Fitting a helical minibinder to an HPt domain

How can a small protein cover a surface where greasy side chains lie among charges of both signs? Burying hydrocarbon usually helps, but a polar group stripped of its water needs a new partner. That is the problem posed by an HPt domain-containing protein from Rhodobacterales, whose helices mix valine, leucine and phenylalanine with glutamate, arginine and asparagine. Every structure and binding effect here is predicted by computation, not measured.

The target sequence: MIDWTRVADLHDEIGEAGFNEVVEVFVQEMDSIVAQLRDAPEPHQLEMTLHALRGGLLNLGFTHVSALCQQGEALAAKGHPDQVDTRSIVQGYDAACQIFLSEVAQRLGHKASAG

The starting 94-residue binder: SEEEEEAREEIRERAMELLDEAAEDAEEMEEAIEEIIEELEELLEEEGEEDEEKEILVEGGMILLRVLVRRNAGDPRAVNRYKKLIDRILNQFQ

Co-folded model of the target and the binder:
């Protein structure tokens, strides 16, 4: 679902204040990209859009949604952008984002996390 | 290899110098970041095809770096965050 080890590594590398800013910026950018998929996905740009989303999601440990993006990216690259299940990607992102924001403080509650 | 590690260290050193030179000017900072991203993209083309996950992580980090700079333009206190993010991106190549 979410790779909390990757999230914790980011937190340790840049510090708590830096982490909070990076997460805020990252979520805003991912929301903007996902909004394109939600409102009016453009089939000819879908490969590039999913590629960008995949990279952003993987950096924050959203491994499941990143894998969905990878599958869609591959379909678009093979000339089948109309077969991409953008609804599943959008729904998966919304669910993962809700989990992340509700659990991140609990998962990182102390700097010396026991795991 | 040692040659790849030296190339990454040269990029790291150049990046730190560019960021320090641009620290108080928003336009210079944005130009410095784009120059750094171009060097990272060239490095990725040389190393990236062997590990798709590495490629994706580096590309995602560059997007984040671009957006973070745009939102903090002209604030020299943010420079250290850019440096740490660049270090993180370069460490993905290992």
């Amino acid at each position: 679902m979410i790779d909390w080890t990757r999230v914790a590594d980011l937190h340790d590398e840049i510090g708590e204040a830096g982490f909070n800013e990076v997460v805020e910026v990252f979520v805003q950018e991912m929301d903007s990209i996902v909004a394109q998929l939600r409102d009016a996905p453009e089939p000819h740009q879908l490969e590039m859009t999913l590629h960008a989303l995949r990279g952003g999601l993987l950096n924050l440990g959203f491994t499941h949604v990143s894998a969905l993006c990878q599958q869609g990216e591959a379909l678009a690259a093979k000339g089948h952008p109309d077969q991409v299940d953008t609804r599943s990607i959008v729904q998966g992102y919304d669910a993962a984002c809700q989990i992340f924001l509700s659990e991140v403080a609990q998962r990182l509650g102390h700097k010396a996390s026991a795991g | 290899s040692e040659e790849e590690e030296e190339a990454r260290e040269e990029i790291r050193e150049r990046a730190m110098e560019l960021l320090d030179e641009a620290a108080e000017d928003a336009e210079e900072m944005e130009e410095a970041i784009e120059e750094i991203i171009e060097e990272l993209e060239e490095l990725l083309e040389e190393e990236g095809e062997e590990d798709e996950e590495k490629e994706i992580l580096v590309e995602g980090g560059m997007i984040l770096l671009r957006v973070l700079v745009r939102r903090n333009a002209g604030d020299p206190r943010a420079v250290n965050r850019y440096k740490k993010l660049i270090d993180r991106i370069l460490n993905q190549f290992q």

At the start, the binder's third helix runs across target V22, V25, F26 and L58, while its fourth lies against target L10, E13 and I14. Each mutant is made from the best design so far and compared with it.

What happens with E52D+V67L? The mutant scores above the starting design. Shortening binder loop residue 52 removes its salt bridge to target R54. On helix 3, the larger L67 still rests on target V25 and E29, and binder L64 gains contact with target N59 and L60. Better packing may outweigh the lost bridge, though neither mutation is tested alone. Both carry forward.

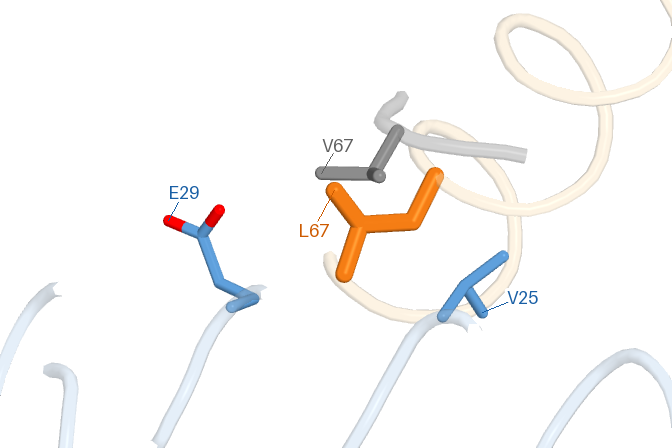
V67L beside target V25 and E29, with the old side chain gray, the new one orange and target residues blue. Each close-up shows one of several predicted models, with close polar atoms joined by dashes; some don't hold up in repeat predictions, and the text doesn't count them.

How does L85K, on helix 4, fare? It is far less likely to bind, by the model. The leucine lies against target I14, and with lysine the binder cannot be placed reliably on the target. A plausible cause is the cost of putting a charge in hydrophobic surroundings. L85 stays.

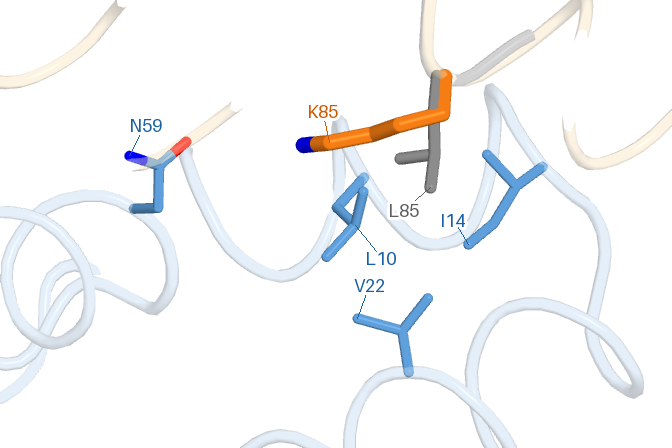
L85K laid onto the earlier design's pose, near target L10, I14, V22 and N59.

What about I56E+L57K+G60S+L64A, all on helix 3? This set is computed to be highly unfavorable and is dropped. Beforehand, binder I56 touches target R54, binder L57 meets target R6, L58 and N59, and binder L64 sits among target V22, F26, N59 and L60. Binder G60 grazes target G55, G56 and N59. No dependable complex emerges for the mutant, perhaps because so much hydrophobic surface disappears at once.

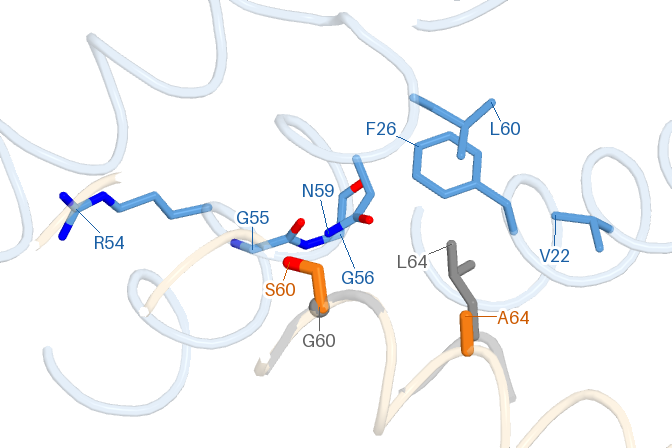
L64A and G60S overlaid on the earlier design's pose, with target V22, F26, G55, G56 and N59.

What does R88Y do on helix 4? The modelled interaction gets much stronger. The arginine touches target L10 and pairs with target E13, but also sits near the positive charge of target R6. Tyrosine lies against target L10, E13, I14 and N59 and hydrogen bonds to that asparagine, while binder N91 picks up a hydrogen bond to target E13. Trading repulsion for a neutral ring with a polar tip probably explains the gain. R88Y is kept.

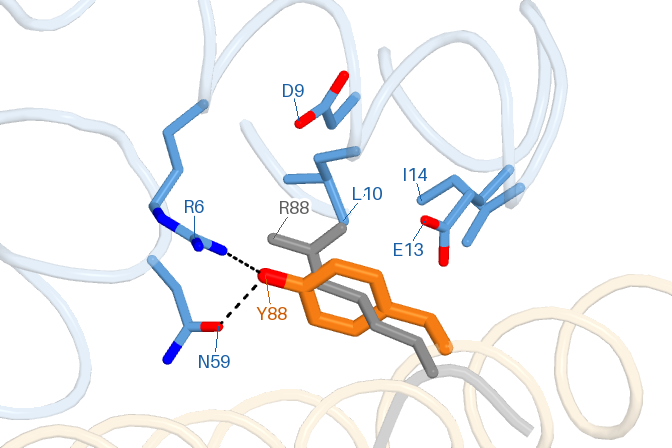
R88Y among target R6, L10, E13, I14 and N59.

Does L57M matter? It scores about level with the best design so far. Methionine, another flexible hydrophobic residue, keeps this helix 3 position against target R6, L58 and N59, and the backbone hydrogen bond to N59 survives. The leucine remains.

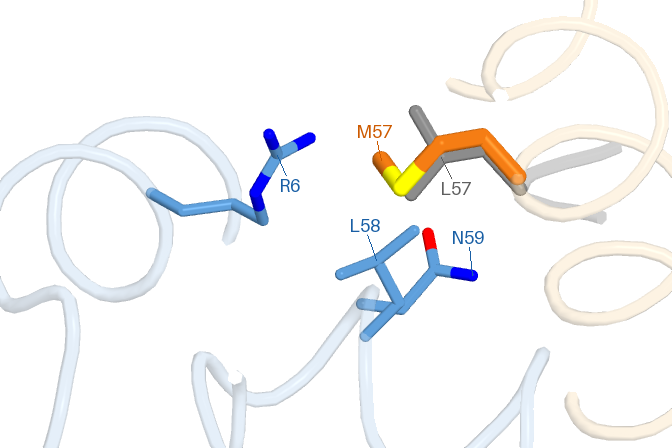
L57M next to target R6, L58 and N59.

How does helix 3 take E53D+I56V+G61A+L64V? The combination is computed to be favorable. Where binder E53 only brushes target L58, D53 rests on it and forms a salt bridge with target R54. Binder V56 retains contact with both of those residues, and binder A61 only skims the target. Binder V64 holds target F26 while exchanging target V22 and N59 for V25. Nearby, binder I63 shifts from target A52 to E29. The new bridge may help, but the credit belongs to the group, and all four mutations carry forward.

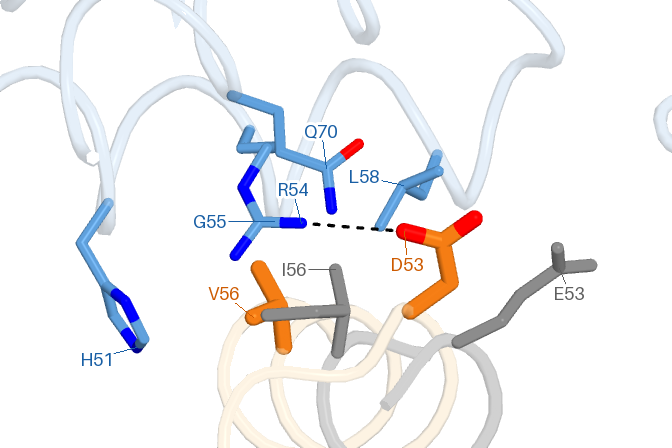
I56V and E53D near target H51, R54 and L58.

What comes of V64Y+N72H, also on helix 3? The mutant scores below the best design so far and is set aside. Binder Y64 keeps target V25 and F26 and reaches target E29 and G56, while binder I63 loses its hold on that glutamate. Binder H72 preserves the hydrogen bond to target E21. The large ring at 64 may crowd its neighbors, though the contacts do not settle the cause.

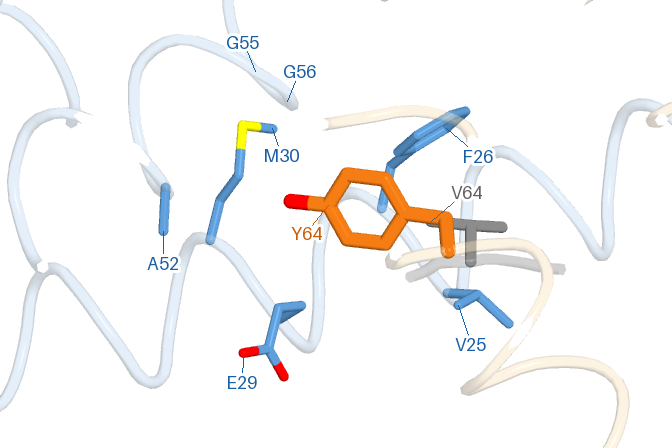
V64Y with target V25, F26, E29 and G56.

And I86V, on helix 4? The modelled interaction is essentially unchanged. Neither side chain makes lasting contact with the target, so removing a carbon here presumably leaves the interface alone. I86 is retained.

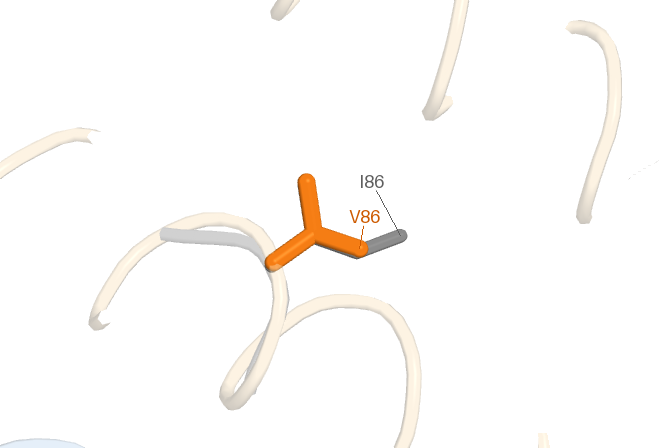
I86V, with no target residue close enough to draw.

What is the effect of L57V+V64L+R81A+N91D? By the model, binding becomes much less likely. On helix 3, V57 loses packing against target N59 but keeps the backbone hydrogen bond, and L64 adds contact with target V22. On helix 4, A81 gives up contact with target G18 and the salt bridge to target E21, while D91 replaces a hydrogen bond to target E13 with a nearby like charge. The poorer charge match is a reasonable suspect. None of these mutations is kept.

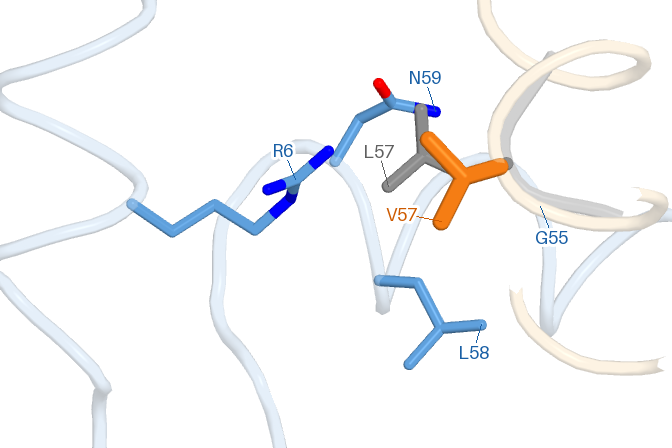
L57V beside target R6, G55, L58 and N59.

Where does L85F land? It is computed to be roughly neutral. The leucine on helix 4 touches target I14, and phenylalanine extends to target V22 and F26 as well. However, binder I63 and Y88 lose packing against target E29 and N59, respectively. The gains and losses may cancel, and L85 stays.

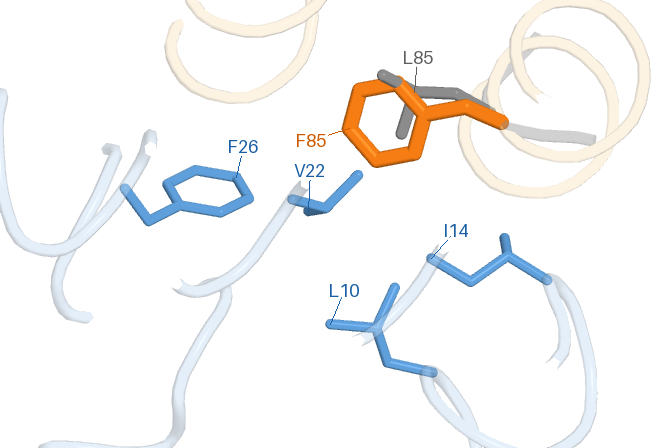
L85F among target L10, I14, V22 and F26.

How about E59D+Y88E? The modelled interaction gets weaker, so the pair is discarded. On helix 3, the shorter D59 no longer hydrogen bonds to target H51. Binder E88 gains a salt bridge with target R6 but loses target N59 and sits near the negative target E13. With opposite target charges flanking position 88, either charge on the binder seems to meet some repulsion.

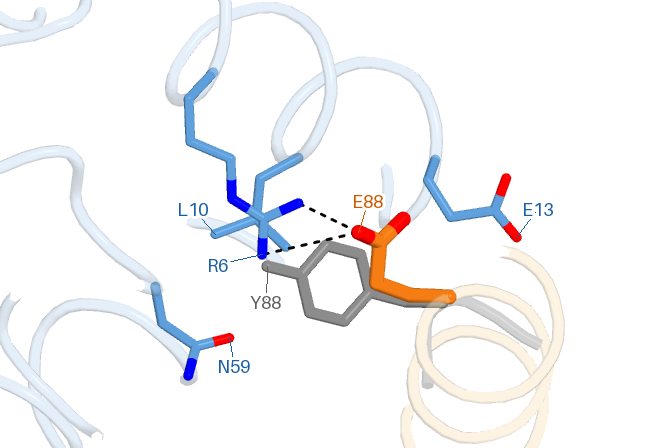
Y88E with target R6, L10, E13 and N59.

What does L57F change? This mutant is less likely to bind, by the model. Phenylalanine keeps the leucine's contacts with target L58 and N59 and adds target R6, but binder Y88 loses its hydrogen bonds to target R6 and N59. Since methionine is tolerated at 57, the rigid ring may be what disturbs this shared site. Leucine stays.

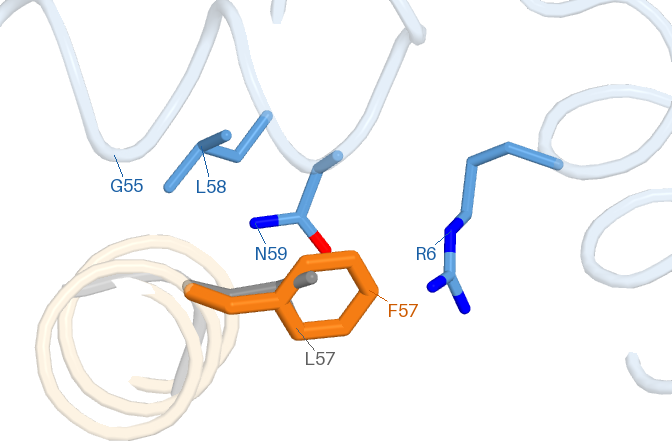
L57F near target R6, G55, L58 and N59.

How does D51N+L67F+N91Q+Q92P compare? It is computed to be unfavorable and is not adopted. Binder loop residue 51 has no lasting target contact either way. Binder F67 keeps target V25 but loses target E29, and binder R71 comes off that valine. Near the end of helix 4, Q91 and P92 lose hydrogen bonds to target E13 and R6, respectively. Proline may also fray the helix.

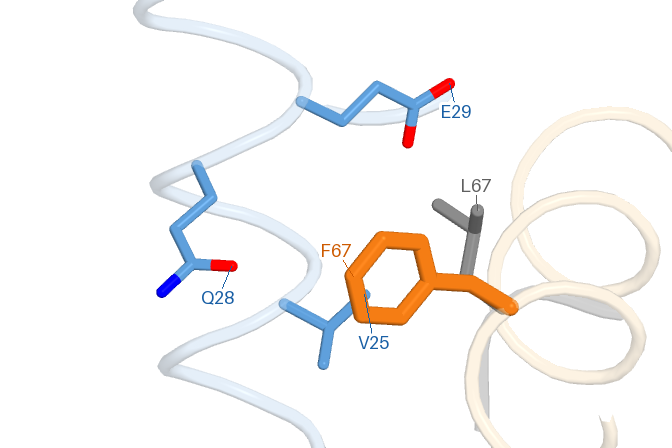
L67F beside target V25, Q28 and E29.

What follows from N72D+Y88N? The mutant scores far below the best design so far. Binder D72 puts a negative charge beside target E21, where asparagine offers a hydrogen bond. Binder N88 hydrogen bonds to target R6 and E13 but lacks the tyrosine's contacts with target L10 and N59. Repulsion and lost packing could both contribute, and neither mutation is kept.

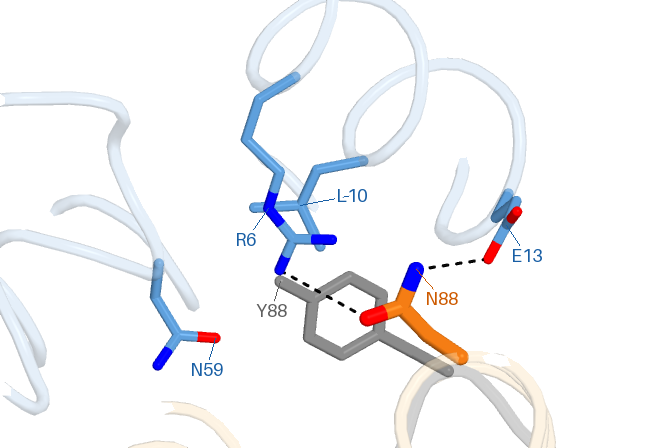
Y88N among target R6, L10, E13 and N59.

And D53L+A61V+L67F+Q92P? The modelled interaction gets much weaker. Binder L53 still touches target L58 but cannot form the salt bridge to target R54, and binder V61 makes only glancing contact. Binder F67 and P92 again lose target E29 and R6, respectively, and binder Y88 loses its hydrogen bond to that arginine. The polar losses may add up, though no single cause is isolated. The set is dropped.

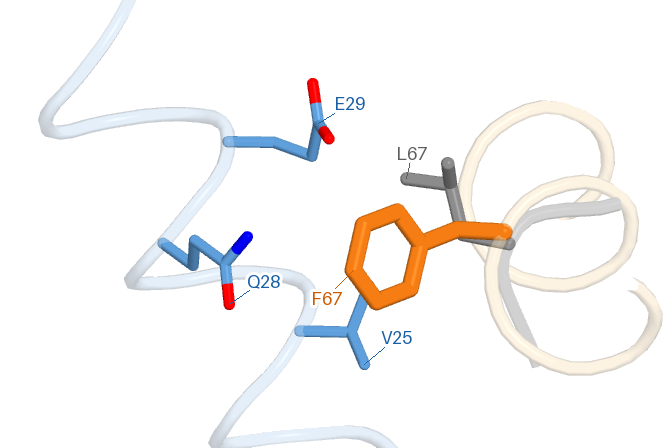
L67F in this combination, with target V25, Q28 and E29.

What does V64F+L68I do on helix 3? The mutant scores below the best design so far. Binder F64 keeps target F26 and trades target V25 for V22, G56 and N59, while binder I68 stays on target E21 and adds V22 and V25. Elsewhere, binder I63 and L85 come off target E29 and I14, respectively. As with tyrosine, a ring at 64 may be too bulky for its surroundings, but the contacts leave the cause open. Neither mutation carries forward.

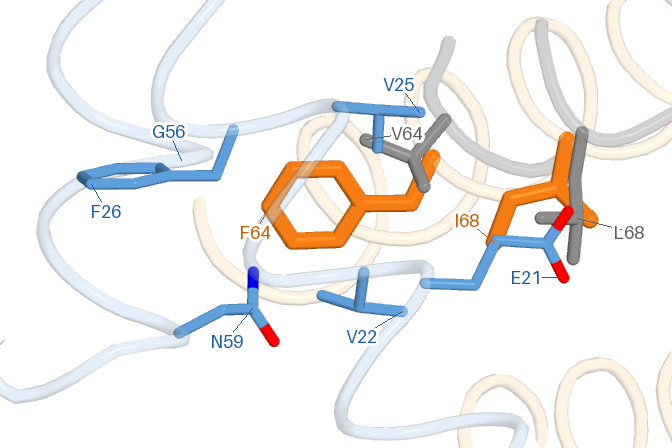
V64F and L68I with target E21, V22, V25, F26, G56 and N59.

The best design overall carries E52D+E53D+I56V+G61A+L64V+V67L+R88Y. It scores far above the start, and its interface is predicted with confidence.

Its sequence: SEEEEEAREEIRERAMELLDEAAEDAEEMEEAIEEIIEELEELLEEEGEEDDDKEVLVEGAMIVLRLLVRRNAGDPRAVNRYKKLIDYILNQFQ

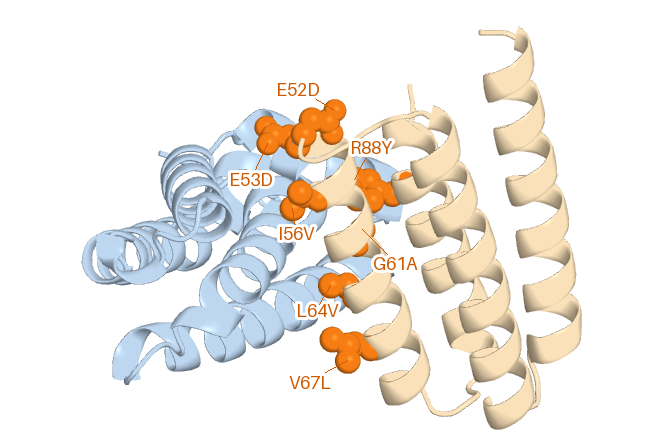
The whole final complex, with the target pale blue, the binder pale orange and side chains that differ from the start as orange spheres.

For this target, the predictions favor a stripe of moderately sized aliphatic side chains on binder helix 3: positions 56 and 57 against target L58, and 63, 64 and 67 over the patch formed by target V25, F26 and E29. Phenylalanine is disfavored at binder 57, and mutants with rings at 64 or 67 also score lower, though always alongside other mutations. On helix 4, position 85 suits leucine or phenylalanine against target I14, but not lysine. The clearest single gain is tyrosine at binder 88, which covers target L10 and hydrogen bonds to target R6 and N59.

Around that core, the favored design matches polar partners: binder D53 with target R54, binder E59 with target H51, binder R71, N72 and R81 with target E21, binder N91 with target E13, and binder Q92 with target R6. These pairings are not tested singly, but the predictions lean toward preserving them, keeping charges out of the hydrophobic core, and avoiding acidic side chains beside target E13 and E21.